An aspartate on a β-strand, a negative charge among small polar and hydrophobic side chains, is the most distinctive residue of the site considered here. It belongs to a PRC-barrel domain-containing protein from Xanthomonadales, and the sequence shown may be only one domain of that protein.

Target sequence: MSLTEQLDLKDGETLRVDSSRQTGPLANIDITNYSVLDARGDVVGKVEYTEDMAIKGFKVTHKAVRTDLEGKTVLQKFW

The binder is a nanobody (VHH) of 121 residues, for which no pose is confidently predicted at the outset.

Starting sequence: QVQLVESGGGLVQAGGSLRLSCAASGFTSSIYRMRWYRQAPGKEREWVAAIYTVDGNTYYADSVKGRFTISRDNAKNTVYLQMNSLKPEDTAVYYCNVKLLDILSDGSYYWGQGTQVTVSA

Computed backbone of the complex, before any changes:
């Protein structure tokens, strides 16, 4: 299941990649920060997307946290 | 079909250098990041270095910091691992791992077949 399927995007909303970083005790976690853009291209929210690749077997688990412009969490998903 | 081809492995004496390459082709979307892993006989595969294409950030395992340098050729889908001051404990099969920038699927992660690096005392 994709990131966009997990988010409550309104019609015309899109994601823009802002930054990325690696973290975790064995450097096994990718974190991507997105802006949520409305149909006019204005930023209306943020998403922090975490992908955790297991060291053994390399299965990936996912976390997405969407916040509004005031930093309030409006959605959090794991899969 | 996505293909990753590692090359540049070989036998080298301690204190020597090697440069590994991972050439990537057949991708349907942009590459998000590339990593090197290694696996010594009888050990679990371990992470070595990473480069993120969005911002160019690089990361290194403590055991290789100051000795290894990861880089990419912007004109090619190729990542390099320059390995200097090699030690016998660097002996391993080195694997390239690629993640695509793909928000419409649940992740696209690819492994190469590996290239052997052997460092003799």
């Amino acid at each position: 299941m994709s990131l966009t399927e997990q988010l409550d995007l309104k019609d015309g909303e899109t994601l823009r990649v802002d930054s990325s970083r690696q973290t975790g005790p064995l450097a096994n976690i990718d974190i991507t920060n997105y802006s949520v853009l409305d149909a006019r291209g204005d930023v209306v929210g943020k998403v922090e997307y975490t992908e955790d690749m297991a060291i053994k077997g390399f299965k990936v688990t996912h976390k997405a946290v969407r916040t509004d412009l005031e930093g309030k969490t409006v959605l959090q998903k794991f899969w | 079909q996505v293909q990753l081809v590692e090359s540049g492995g070989g036998l080298v004496q301690a204190g020597g250098s090697l440069r590994l390459s991972c050439a990537a082709s057949g991708f349907t979307s942009s590459i998000y990041r590339m990593r090197w892993y290694r696996q010594a006989p009888g050990k679990e595969r371990e992470w070595v270095a990473a480069i993120y294409t969005v911002d160019g950030n690089t990361y290194y395992a403590d055991s290789v910091k100051g000795r290894f340098t990861i880089s990419r050729d912007n004109a090619k889908n190729t990542v390099y691992l320059q390995m200097n001051s090699l030690k016998p404990e660097d002996t391993a099969v080195y694997y390239c791992n690629v993640k695509l920038l793909d928000i419409l699927s649940d992740g696209s992660y690819y492994w190469g077949q590996g290239t052997q690096v052997t460092v003799s005392a």

All structures and binding outcomes here come from computation, and none from experiment. Numbering runs sequentially along each chain and follows no antibody scheme. Every replacement is made in the binder, and each trial is built on and compared with the incumbent, the best design so far.

Trial 1, Y32S+D55N, leaves predicted binding about the same. It shrinks an aromatic residue in CDR1 and neutralizes an acid in CDR2, but the nanobody still has no reliable placement from which to read contacts. The starting design remains the incumbent.

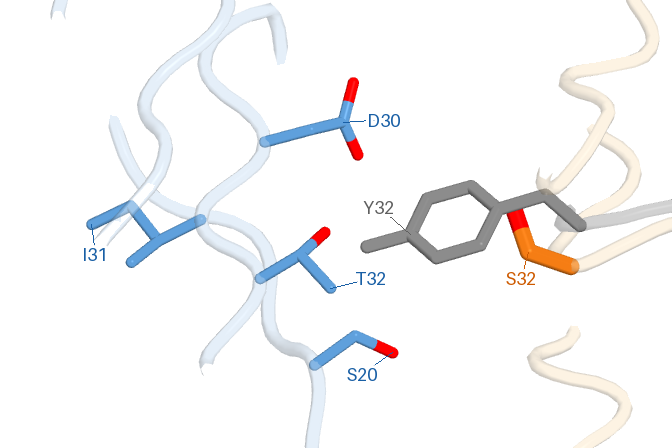
Y32S near target S20, D30, I31 and T32, with the old side chain gray, the new one orange and target residues blue, as in all close-ups. Throughout, dashed lines are the polar contacts of just the one model drawn; the text goes by what most predictions agree on, which may be fewer bonds.

In trial 2, Y52D in CDR2 scores level with the incumbent. The aspartate accepts a hydrogen bond from target S20, but this small polar contact brings no evident gain, and the replacement is dropped.

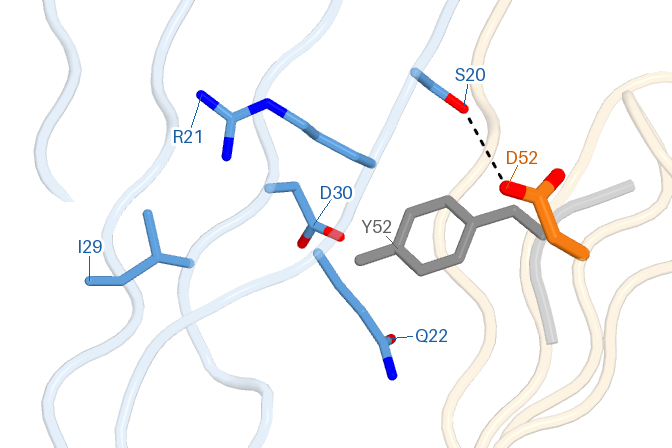
Y52D with target S20, R21, Q22, I29 and D30.

Trial 3 tests Y32L in CDR1, which is predicted to bind far more tightly. A defined pose emerges, with the leucine resting against target S20. In this background, a medium-sized nonpolar side chain may fit the strand surface in a way that neither tyrosine nor serine does, although so modest a contact hardly explains the whole gain. The variant becomes the incumbent.

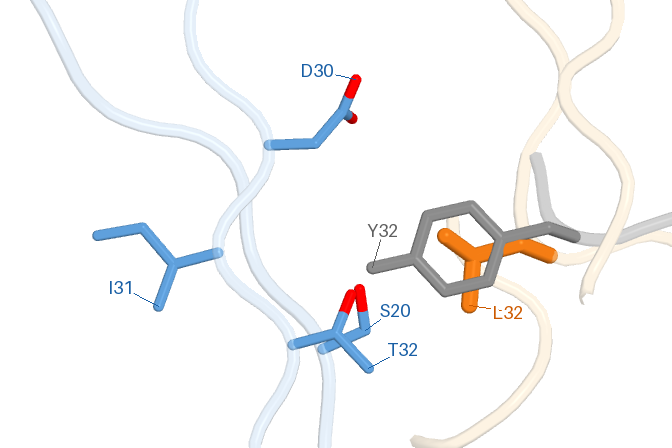
Y32L with target S20, D30, I31 and T32.

Y59D+L104S, in trial 4, underperforms in silico. In the incumbent, Y59 of CDR2 lies against target Q22 and L104 of CDR3 against target T4, whereas the shorter polar substitutes only graze the surface. Binder Y52 also loses its packing on target S20 and D30 and its hydrogen bond to D30. Reduced surface coverage is a plausible cause, but the two replacements cannot be separated, and neither is kept.

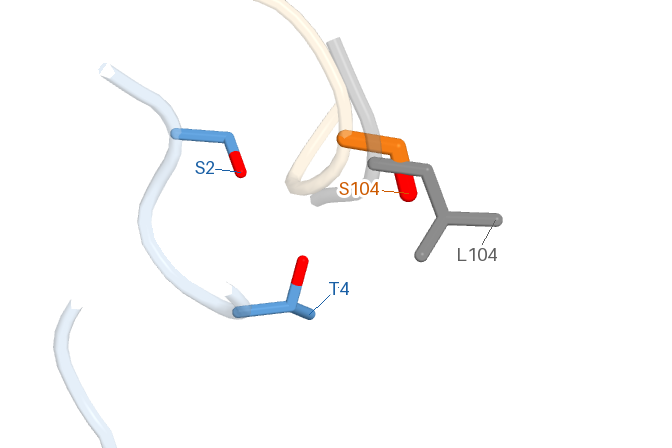
L104S with target S2 and T4.

Trial 5 introduces N57G+Y109L and yields no clear change in predicted binding. Position 57 in CDR2 has no lasting target contact with either residue. In CDR3, Y109 hydrogen bonds to target E51 and covers M53 and V60, while leucine retains only the M53 contact. The ring and hydroxyl thus appear dispensable in this pairing, but the incumbent stays.

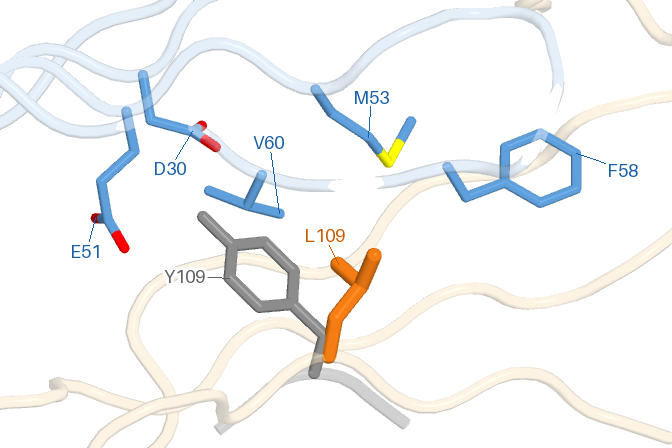
Y109L with target D30, E51, M53, F58 and V60.

With Y52K, trial 6 scores far below the incumbent. The CDR2 tyrosine spreads over target S20, R21, Q22 and D30 and hydrogen bonds to D30; with lysine, the complex can no longer be placed with confidence. A flexible cation probably cannot replace that broad, flat surface, and it may be unwelcome beside target R21. Tyrosine is retained.

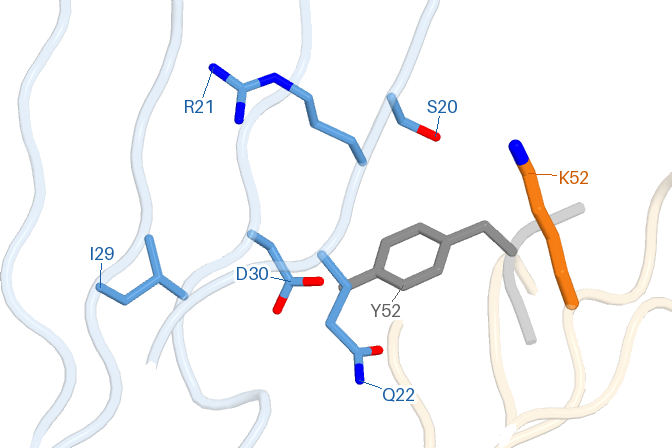
Y52K with target S20, R21, Q22, I29 and D30.

Trial 7 makes the smaller replacement Y52F, which is predicted to bind more weakly. The ring stays on target R21 and Q22 but leaves S20 and D30, and without a hydroxyl it cannot hydrogen bond to the aspartate. Binder R33 moves onto target S20, while binder Y37, W47 and V54 lose contacts. The hydroxyl seems to help seat CDR2 in this particular background, so the incumbent stands.

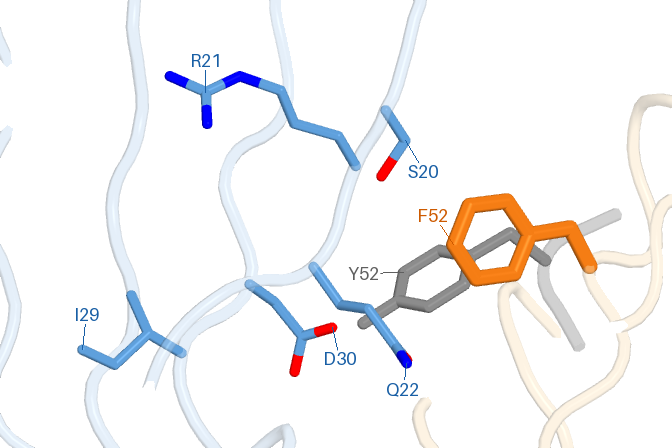
Y52F with target S20, R21, Q22, I29 and D30.

In trial 8, Y59E scores below the incumbent. Glutamate trades the tyrosine's packing on target Q22 for a hydrogen bond to the same residue. Binder Y37 gains hydrogen bonds to the backbone of target L26 and A27, but binder Y52 comes away from target D30. The added polar contacts apparently fail to repay the lost ring, and the replacement is discarded.

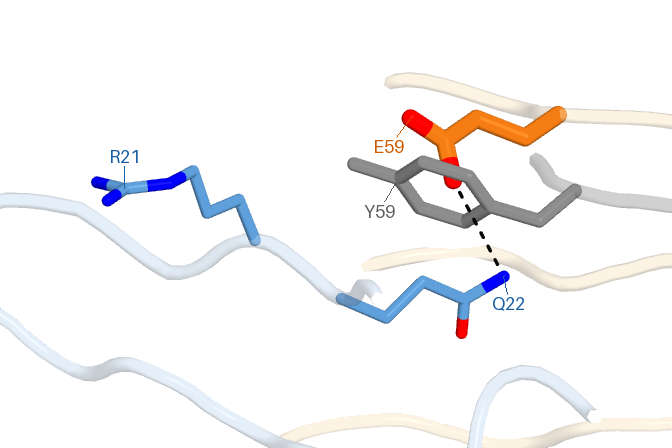
Y59E with target R21 and Q22.

Y59G, the replacement in trial 9, also underperforms in silico and is not kept. Glycine makes no stable contact with the target, and binder Y52 again loses its hydrogen bond to target D30. Since removing the side chain is unfavorable too, negative charge cannot be the sole problem at position 59. The likelier common cause is loss of the aromatic cover over target Q22.

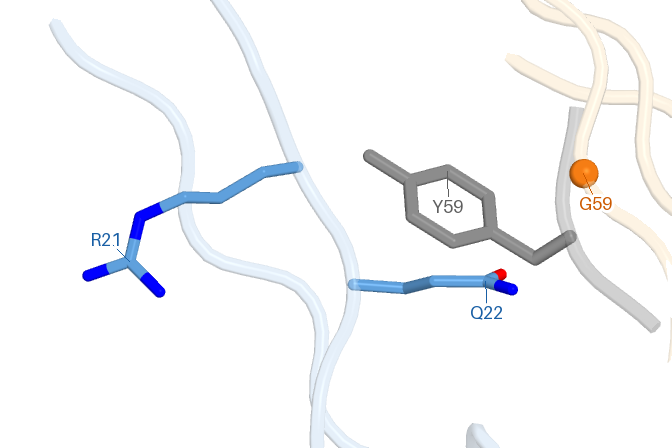
Y59G with target R21 and Q22.

Trial 10, N57Q+I103V, performs on a par with the incumbent in silico. Q57 in CDR2 merely brushes target S20. In CDR3, valine preserves the isoleucine's packing on target L3, T4, L15 and Y34, along with its backbone hydrogen bonding to T4. This largely hydrophobic patch seems to accept either β-branched residue here. Neither replacement is carried forward.

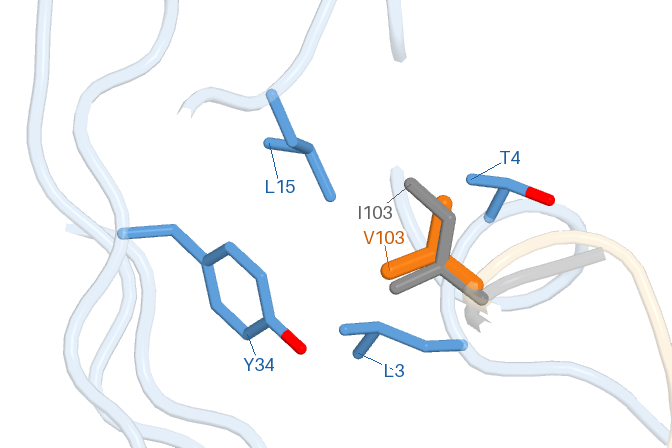
I103V with target L3, T4, L15 and Y34.

In trial 11, the CDR1 pair L32Y+R35Y is predicted to bind far more weakly. The incumbent's L32 touches target S20, and its R35 hydrogen bonds to target Q22 and forms a salt bridge with D30. The variant has no dependable pose. Tyrosine at 35 cannot pair with the acid as arginine does, but the pair also undoes the replacement of trial 3, so either could be responsible. Both are rejected.

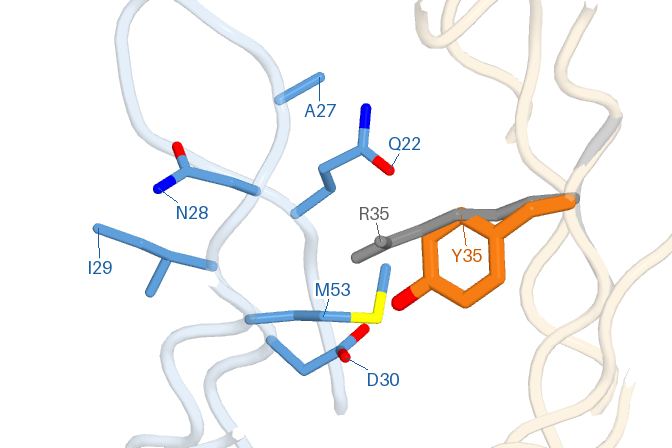
R35Y, with the variant laid onto the earlier design's pose, beside target Q22, A27, N28, I29, D30 and M53.

Trial 12 combines A50Y+Y52T in CDR2 and scores far below the incumbent. A50 only skims target Q22, while Y52 covers target S20 to Q22 and D30; after the exchange, no convincing pose remains. A large ring at 50 may crowd the interface, and threonine is probably too small to stand in at 52. The incumbent is unchanged.

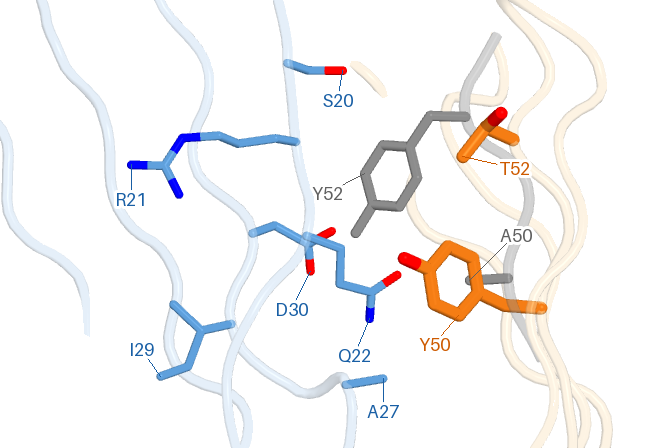
Y52T and A50Y with target S20, R21, Q22, A27, I29 and D30.

R35K+V54L, in trial 13, outperforms the incumbent in silico. K35 in CDR1 keeps the hydrogen bond to target Q22 and gives up the D30 salt bridge for a hydrogen bond to the backbone of target A27. L54 in CDR2 meets target V17 and S19, as valine does, and binder Y52 gains a hydrogen bond to the backbone of target Q22. A slimmer cation or a larger aliphatic group could improve the fit, and both are carried forward.

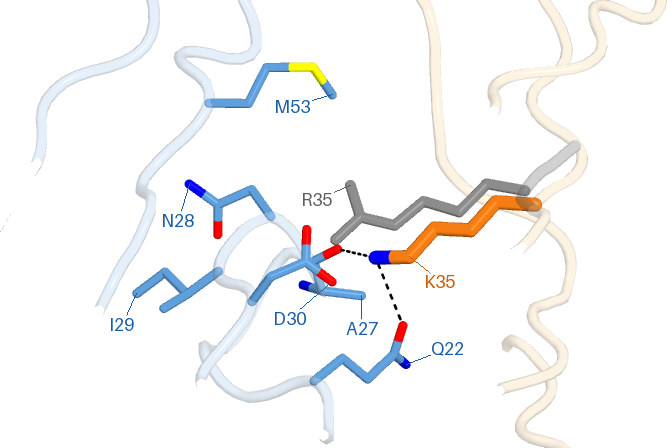
R35K with target Q22, A27, N28, I29, D30 and M53.

Trial 14 places L101F+I103V in CDR3, and the variant is predicted to bind more weakly. L101 contacts target V17 and Y34, whereas phenylalanine reaches only V17. V103 stays on target L15 and Y34 but loses the packing on L3 and T4 and the main-chain pairing with T4. Because valine is tolerated in trial 10, the bulkier ring may be displacing the loop, though the backgrounds differ. The pair is dropped.

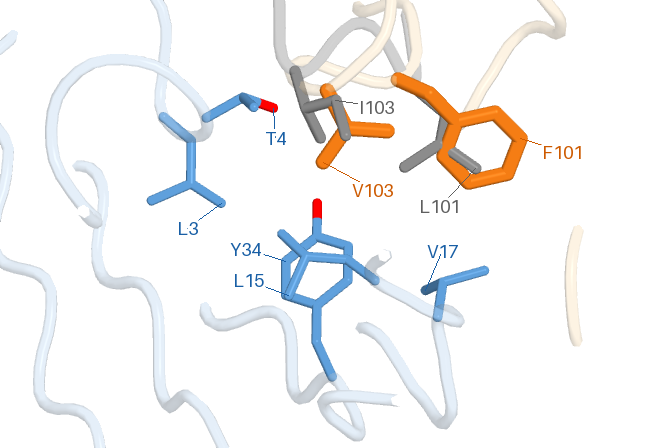
I103V and L101F with target L3, T4, L15, V17 and Y34.

In trial 15, Y52F+L104N scores above the incumbent. F52 in CDR2 loses the tyrosine's hydrogen bonds but lies across target S20, R21, Q22 and D30, and binder K35 now forms a salt bridge with D30. In CDR3, N104 hydrogen bonds to target T4, where leucine only packs, and I103 gains main-chain pairing with target L3. The contrast with trial 7 could reflect N104 or the intervening K35 and L54. This variant takes over as incumbent.

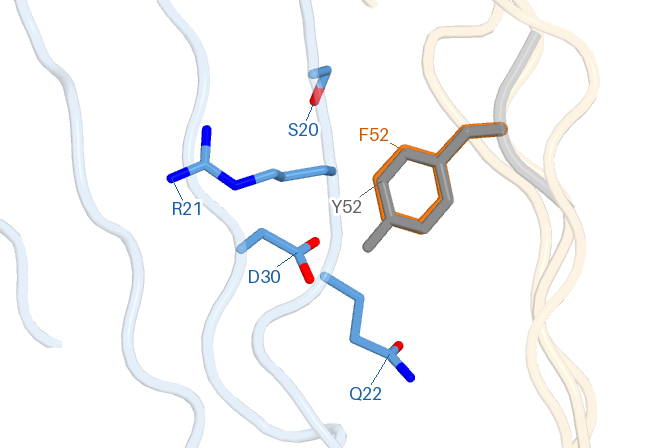
Y52F with target S20, R21, Q22 and D30.

Trial 16, N104P, underperforms in silico. The hydrogen bond to target T4 disappears, proline finds no consistent contact, and neighboring I103 loses its main-chain pairing with target L3 and T4. Proline restricts the backbone and lacks an amide hydrogen, which may unsettle this arrangement of CDR3. A new salt bridge between binder E44 and target K56 does not appear to compensate, and the incumbent holds.

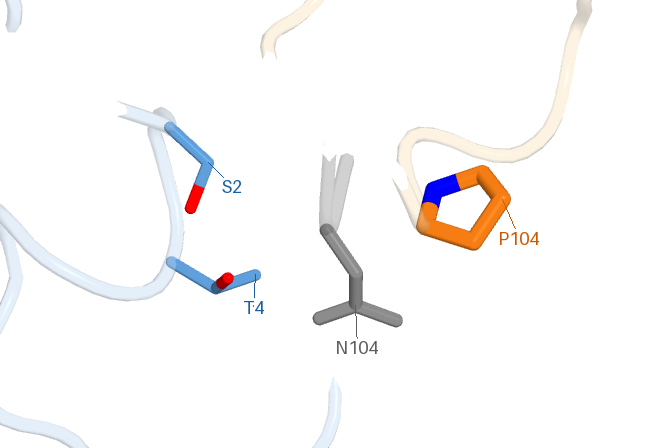
N104P with target S2 and T4.

With L32Y+N104P, trial 17 is predicted to bind more tightly. Y32 in CDR1 gives up the leucine's contact with target S20 and makes no persistent contact of its own, while binder I31 reaches target V17. P104 replaces the asparagine's hydrogen bond to target T4 with packing on L3, T4, L15 and Y34 and a main-chain hydrogen bond to L3. It thus occupies the patch previously held by I103, suggesting a shift in loop register, and binder L101 gains a backbone hydrogen bond to target Y34.

Only position 32 separates this variant from that of trial 16, so tyrosine is favored there when proline is present, presumably through an indirect effect that its contacts do not reveal. Both replacements enter the incumbent.

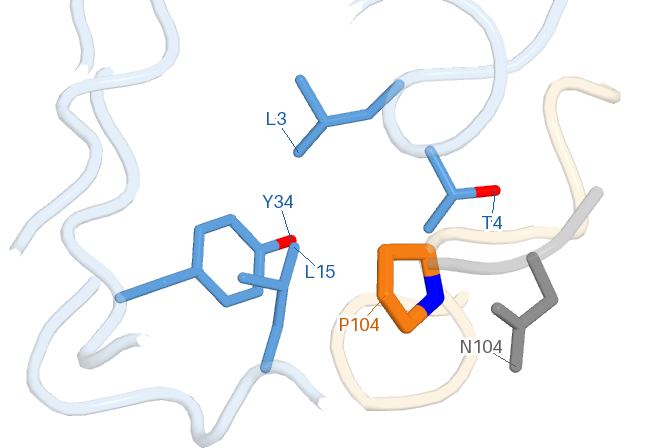
N104P, with the old binder laid onto the new pose, beside target L3, T4, L15 and Y34.

Trial 18 tests F52Y+D106S, which scores far below the incumbent and is discarded. Y52 in CDR2 keeps the packing on target S20, R21 and Q22 and adds a hydrogen bond to D30. Position 106 in CDR3 scarcely reaches target S2 with either residue. Binder R33 gains a salt bridge with target E51, and binder Y37 leaves target F58. These changes do not account for so large a drop, which cannot be assigned to either replacement.

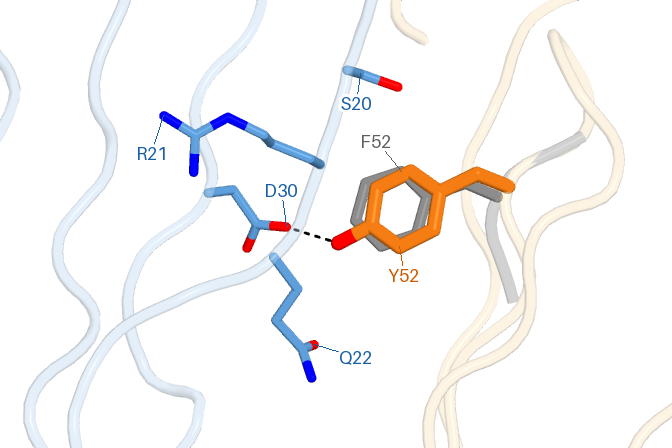
F52Y with target S20, R21, Q22 and D30.

The best design overall is that of trial 17, which scores far above the start and has a confidently predicted interface. Its net replacements are R35K+Y52F+V54L+L104P, with position 32 back at tyrosine.

Final sequence: QVQLVESGGGLVQAGGSLRLSCAASGFTSSIYRMKWYRQAPGKEREWVAAIFTLDGNTYYADSVKGRFTISRDNAKNTVYLQMNSLKPEDTAVYYCNVKLLDIPSDGSYYWGQGTQVTVSA

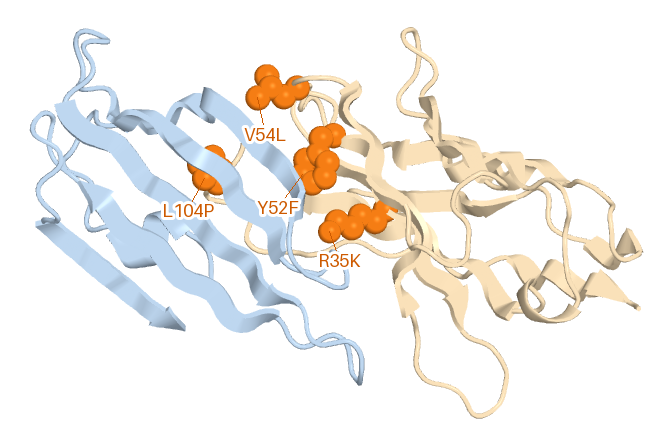
The whole final complex, with the target pale blue, the binder pale orange and side chains that differ from the start shown as orange spheres.

Against this target, the predictions favor aromatic cover over the strand from S20 to Q22, supplied by binder F52 and Y59 with framework W47. Whether phenylalanine or tyrosine suits position 52 depends on the surrounding design. They also favor cations facing the target's acids: binder R33 and K35 pair with D30, and K99 with E51. The patch formed by target L3, T4, L15 and Y34 takes a compact nonpolar CDR3 residue with main-chain hydrogen bonding, either I103 or, alongside Y32, P104. Around these, binder I31 and L54 rest on target V17 and S19, framework Y37 and W111 meet target F58, and binder Y109 lies over target E51, V60 and H62, although leucine is tolerated at 109 in an earlier background.

The predictions disfavor lysine at 52 and acidic residues or glycine at 59. On the weaker evidence of paired replacements, they also disfavor added aromatic bulk at 35, 50 and 101. An extra hydrogen bond is no assurance of tighter predicted binding, and preferences at 32, 52 and 104 are best judged together with the rest of the binder.